The target was a YgiT-type zinc finger domain-containing protein from Pseudomonadota.

Target sequence: MQLNTMRCKECKGEMTIRPLDSFEGEEHGVRLRIRGMPVMQCDGGHKRLVAPEFAVRMMETLLADDSFAPIDEAAQKGLFRKHYCCPSCGQALDEASGDHFVTESELEIGGLSAFSVKVDLPKYRCAACGHESVEPVEHLRKASVEAFRSAGIAPA

Starting minibinder sequence: QSVLELAHRLEELADEYNRSDDADDKELIKEFKRAFKAFIKAAGGDEDDLDFLEEDEDYEYLFIEFYFIYASVIRKLQ

Computed backbone of the complex, before any changes:
Amino acid sequence: MQLNTMRCKECKGEMTIRPLDSFEGEEHGVRLRIRGMPVMQCDGGHKRLVAPEFAVRMMETLLADDSFAPIDEAAQKGLFRKHYCCPSCGQALDEASGDHFVTESELEIGGLSAFSVKVDLPKYRCAACGHESVEPVEHLRKASVEAFRSAGIAPA
Amino acid sequence: QSVLELAHRLEELADEYNRSDDADDKELIKEFKRAFKAFIKAAGGDEDDLDFLEEDEDYEYLFIEFYFIYASVIRKLQ
């Protein structure tokens, strides 16, 4: 993993890599809380991802964690469809059931300090066949962007 | 104007942004947005698939979203 330059684009000061306290993001009811993620930070309080590909590597590592092995995602049609169907019978899924899939993982990316990611995904229950599914994990990617945005963490 | 050519163009623009000293390079972000829309359409996306690009403001995060969407799009085409 190739690090971004240790020079702040905003103030031109030196950045150091330090764990950032807890921050969170949400998209379509999918919630993600990140604690202790290594972040480039300057004395001026500006924050930056450590590498351009950090977010992708974090998400790939998170989704490969054993805690995600048993999930059955709601089916989607089209490239960026917002409508879900039961993965078992194809019946349209209108509203979340009120239950949630929640898990917490410890990640280590690029040999940097380990940090935790807590994930909260709404569940669906098919009205036709009763099959349970979860919000597609692709929304975790957008939730992570919202987390970085709300914490003021620049991508590069 | 293949999907792969547009992806390469987007990677070049992202590299330029990562090396830039200008945190708010609106010209580069605008060019990236234009190329990204072309990429989505070339991959078979429609107007609904472009909704996430509709807002402006702090579009530096589009470079993260590009990598996420690139992986998703290429996987679905294979």

All structures and outcomes described here were predicted by computation, not measured.

The first trial made the edit Ser72Val in the binder's fourth helix, where serine had no consistent contact with the target. The variant ranked far higher and became the running best. Valine rested against target Val137, suggesting that a small hydrophobic side chain covered nonpolar surface that serine had left unused.

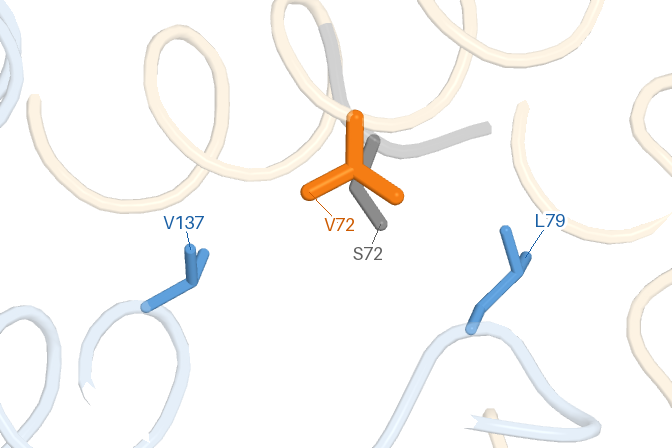
Ser72Val is shown with target Leu79 and Val137, the old side chain in gray, the new one in orange and target residues in blue. Dashes in these pictures mark polar contacts in a single prediction; only those that persist from model to model count as bonds in the text.

Glu60Gln removed the charge from a fourth-helix residue that lay against target Pro155. The modelled interface deteriorated sharply. Glutamine still touched Pro155, but binder Asn18 lost a hydrogen bond to target Arg48, and binder Glu65 its salt bridge to target Arg141. Since glutamine and glutamate are similar in size, the charge probably mattered.

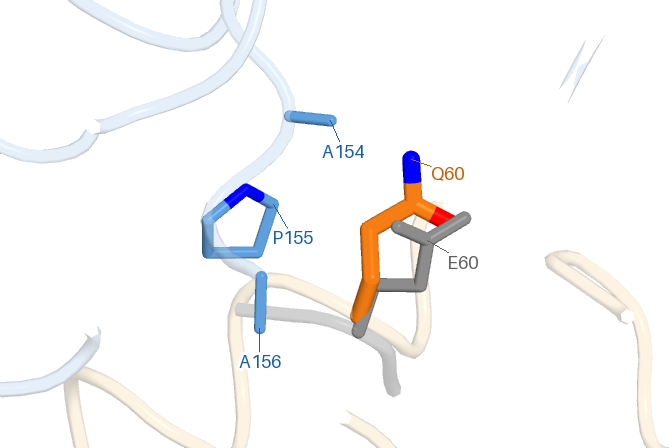
Glu60Gln is shown with target Ala154, Pro155 and Ala156.

In the same helix, Ile64Thr replaced a side chain nestled among target Leu49, Val145, Phe148 and Pro155. This design ranked lower. Threonine only grazed the patch and no longer reached Phe148, so it was probably too small and polar for these hydrophobic surroundings.

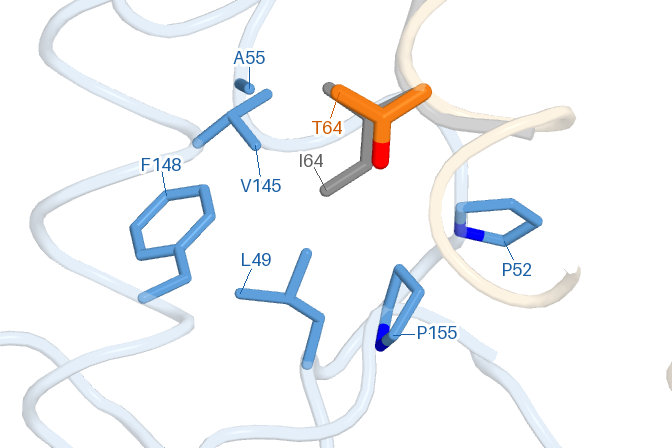
Ile64Thr appears among target Leu49, Pro52, Ala55, Val145, Phe148 and Pro155.

Asn18Leu altered the first helix, where asparagine touched target Asn4 and hydrogen-bonded to target Arg48 and the Thr5 backbone. The variant ranked below the running best. Leucine contacted target Asn4, Pro52 and Ala156, but this packing apparently did not compensate for the lost hydrogen bonds.

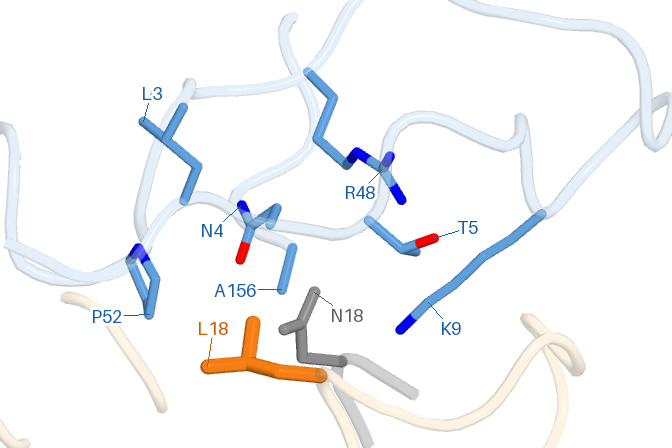
Asn18Leu is shown with target residues including Asn4, Thr5, Arg48, Pro52 and Ala156.

Arg75Tyr changed a fourth-helix residue that formed a salt bridge with target Glu73. The modelled interface improved, and the edit joined Ser72Val in the running best. Tyrosine hydrogen-bonded to Glu73 and also lay against target Leu63 and Val137, so its hydroxyl and ring appeared to suit a site of mixed polarity. The binder shifted as well, and new interactions elsewhere, including a salt bridge from binder Asp58 to target Arg149, may have contributed.

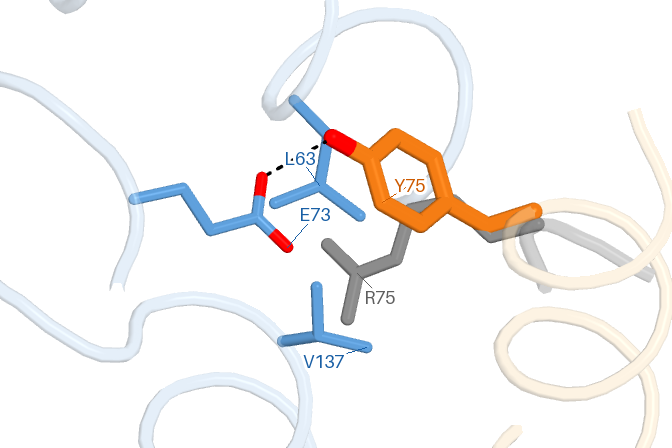
Arg75Tyr is shown with target Leu63, Glu73 and Val137, with the old binder superimposed on the new pose.

The next trial introduced Ile69Thr into the fourth helix, where isoleucine touched target Phe80 and Arg141. It ranked lower. Threonine kept contact with Phe80 and hydrogen-bonded to Arg141, while two interactions with target Arg149 disappeared elsewhere. The larger nonpolar surface of isoleucine was probably worth more than the new bond.

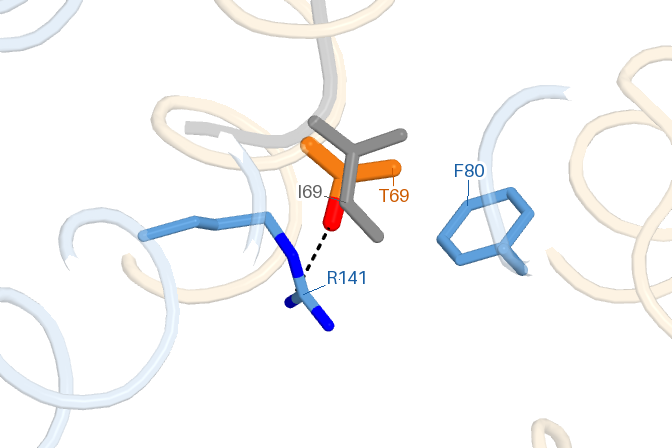
Ile69Thr appears beside target Phe80 and Arg141.

Asn18Gln lengthened by one methylene a binder residue that now hydrogen-bonded to target Arg48 and, through its backbone, to target Lys9. A large deterioration of the modelled interface followed. Glutamine made neither bond and instead lay against target Pro52 and Ala156. Retaining the amide was not enough, which suggested that length mattered.

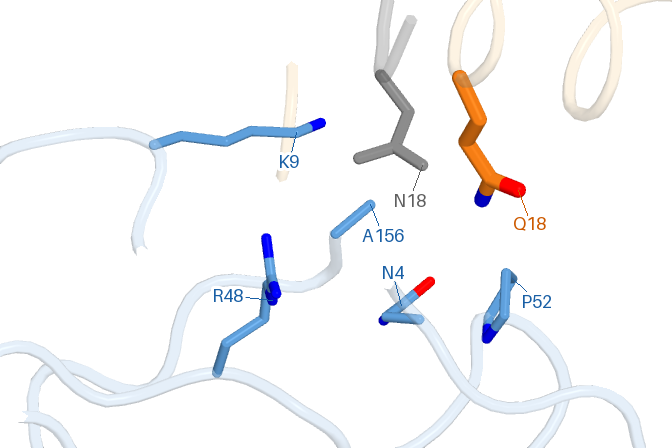
Asn18Gln is shown with target Asn4, Lys9, Arg48, Pro52 and Ala156.

Asn18Tyr put an aromatic ring in place of the same asparagine, the partner of target Lys9 and Arg48. The design ranked far lower. Tyrosine exchanged both hydrogen bonds for contact with target Pro52, Pro155 and Ala156, and the binder moved, losing the bonds from its Tyr61 to the target backbone. The ring was plausibly too bulky for the earlier arrangement.

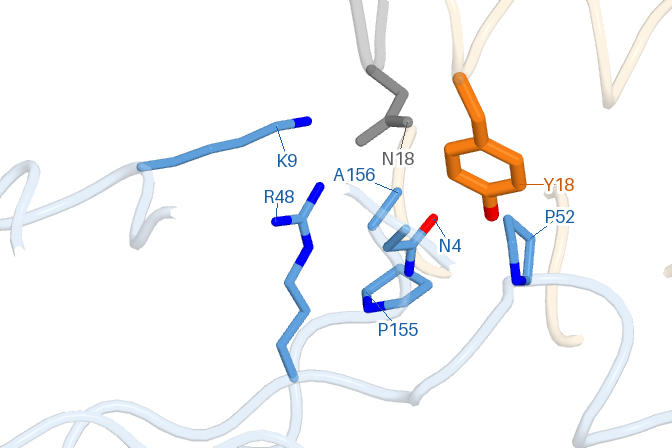
Asn18Tyr appears with target Asn4, Lys9, Arg48, Pro52, Pro155 and Ala156.

In the third helix, Asp49Gln replaced a residue that touched target Phe80 and formed a salt bridge with target Lys82. The modelled interface deteriorated greatly. Neutral glutamine lost the salt bridge and only brushed Phe80, and either change could have been responsible.

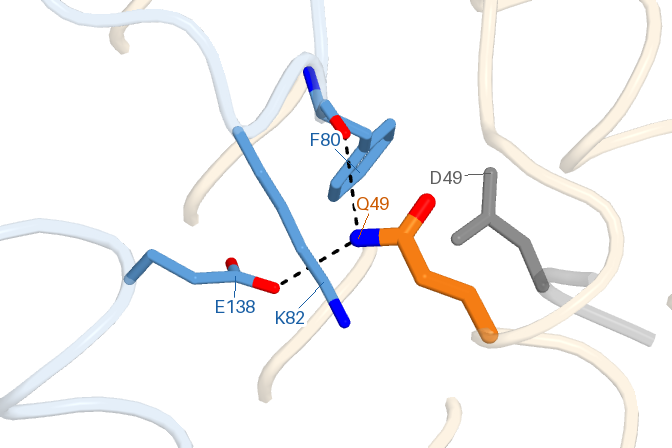
Asp49Gln is shown with target Phe80, Lys82 and Glu138.

Arg19Glu reversed the charge of a first-helix residue in marginal contact with target Lys9. The result ranked far below the running best. Glutamate found no stable partner on the target, and the contacts did not explain so large an effect.

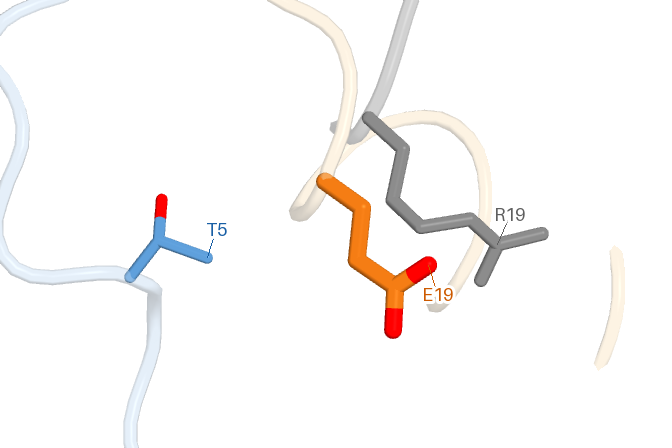
Arg19Glu appears with target Thr5.

Nearby, Tyr17Trp enlarged a binder residue whose backbone hydrogen-bonded to target Lys9. This variant ranked much lower. Tryptophan lay against target Pro155 and Ala156, and the bond to Lys9 was gone, perhaps because accommodating the larger ring displaced the backbone.

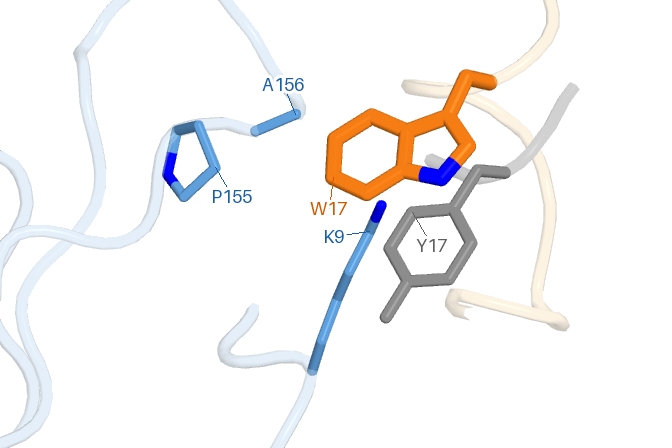
Tyr17Trp is shown with target Lys9, Pro155 and Ala156.

Glu60Arg gave a positive charge to the binder position next to target Pro155. The design ranked far lower, and the binder could not be placed reliably enough to assign new contacts. Together with Glu60Gln, the result suggested a need for negative charge here.

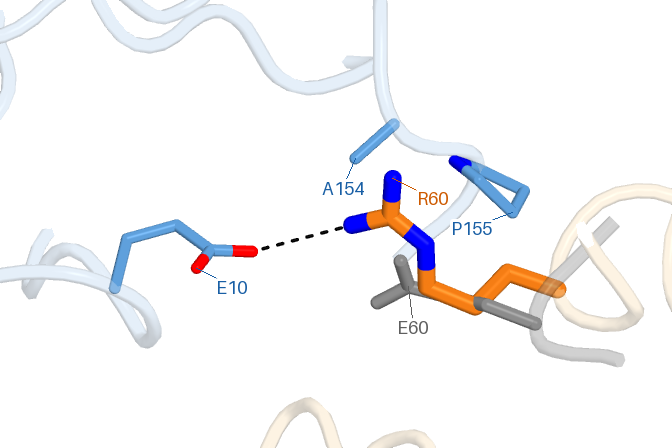
Glu60Arg appears with target Glu10, Ala154 and Pro155.

Lys76Phe, near the end of the fourth helix, replaced a lysine that formed a salt bridge with target Glu73 and touched target Leu79 and Val137. The variant ranked much lower than the running best. Its position on the target was uncertain, so loss of the charge pair remained only a possible explanation.

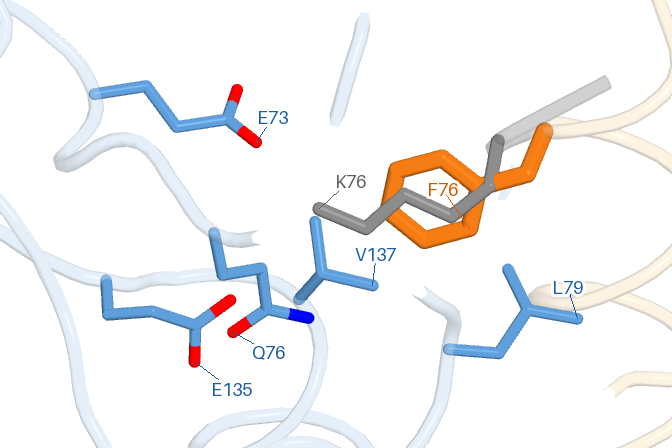
Lys76Phe is superimposed on the earlier design's pose, with target Glu73, Gln76, Leu79, Glu135 and Val137.

Phe63Val shortened a fourth-helix side chain that rested on target Pro155. The modelled interface improved, and the edit was carried forward with Ser72Val and Arg75Tyr. Valine kept the Pro155 contact. Binder Glu60 gained a salt bridge to target Arg48, binder Asn18 bonded to the backbone of target Ala156, and binder Ile64 reached target Phe148, although binder Asp58 and Tyr61 lost interactions. The smaller side chain may have let its neighbours settle more favorably against the target.

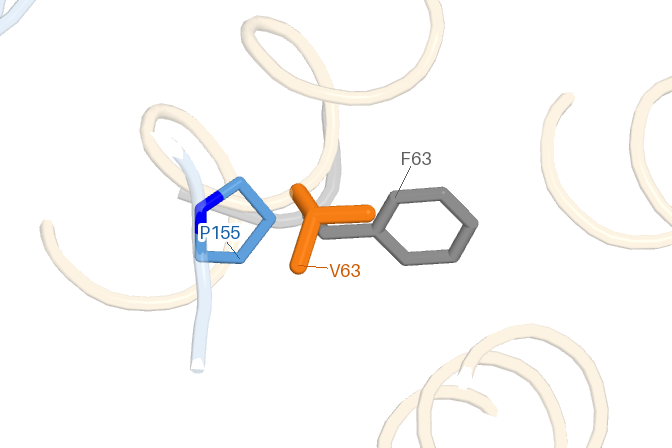
Phe63Val is shown beside target Pro155.

Asn18Ser shortened the binder asparagine, which by then hydrogen-bonded to target Lys9 and the backbone of target Ala156. The ranking was essentially unchanged, and asparagine was retained. Serine kept only the backbone bond to Lys9, while binder Ser20 added another. Given the results with leucine, glutamine and tyrosine, the position seemed to require a side chain both small and polar.

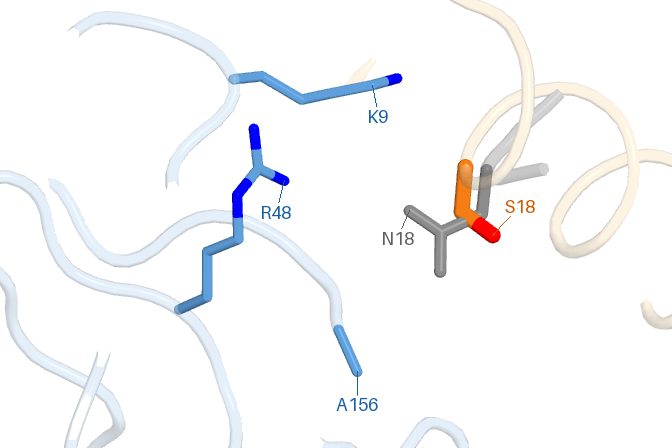
Asn18Ser appears with target Lys9, Arg48 and Ala156.

Phe52Glu placed an acid at a third-helix position with no persistent target contact. The variant ranked about level with the running best and was not adopted. Glutamate did not engage the target either, which probably explained the tolerance.

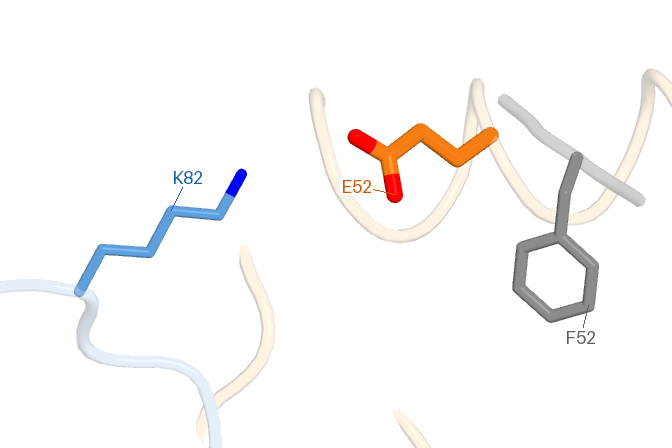
Phe52Glu is shown with target Lys82.

Glu60Asp trimmed the binder glutamate that paired with target Arg48, touched target Pro155 and lay near the like charge of target Glu10. The modelled interface fared about the same, so glutamate stayed. Aspartate touched Pro155 without forming the salt bridge. Its tolerance, unlike that of glutamine or arginine, suggested that negative charge mattered more than this particular pairing.

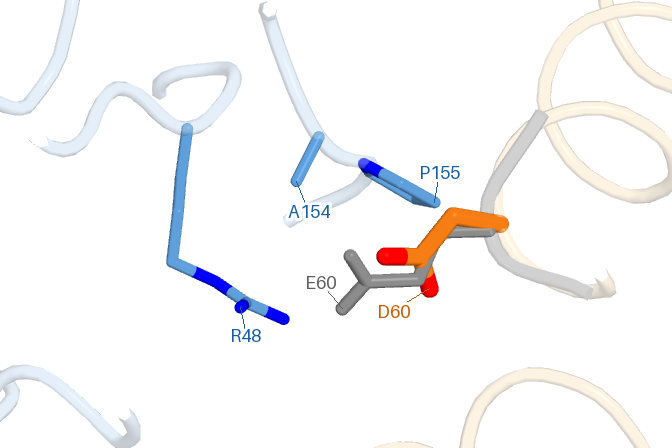
Glu60Asp appears with target Arg48, Ala154 and Pro155.

The best design overall combined Ser72Val, Arg75Tyr and Phe63Val. It ranked far higher than the starting minibinder, and its interface was predicted with confidence.

Final sequence: QSVLELAHRLEELADEYNRSDDADDKELIKEFKRAFKAFIKAAGGDEDDLDFLEEDEDYEYLVIEFYFIYAVVIYKLQ

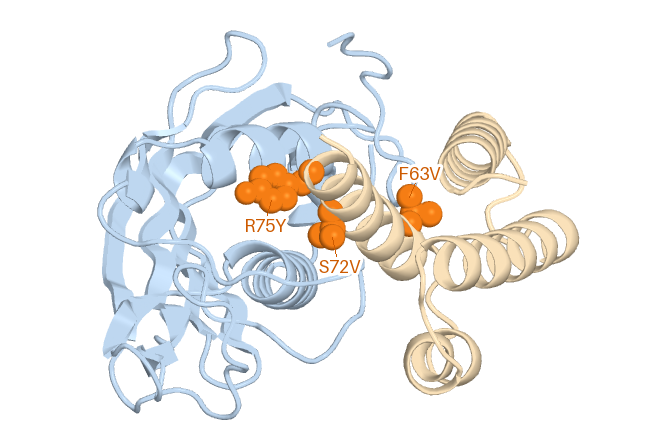
The final complex is shown with the target in pale blue, the binder in pale orange and the side chains that differ from the start as orange spheres.

Taken together, the predictions favored a binder whose fourth helix presented a largely hydrophobic face to the target. Binder Ile64 met target Leu49, Phe148 and Pro155, and binder Ile69 met target Phe80 and Arg141, with isoleucine preferred to threonine at both. Binder Phe68, which was never edited, lay among target residues including Met58, Met59, Val145 and Phe148. The preferred additions were compact nonpolar side chains at binder positions 63 and 72, facing target Pro155 and Val137 respectively, and a tyrosine at position 75 that could both cover nonpolar surface and hydrogen-bond to target Glu73.

Around this face, the predictions favored a small polar residue at binder position 18, with its backbone bonded to target Lys9, and an acid at position 60. They also favored keeping binder Tyr17, Arg19, Asp49 and Lys76, although each was compared with only one alternative. The changes to avoid were larger side chains at positions 17 and 18, and removal or reversal of the charges at positions 19, 49, 60 and 76.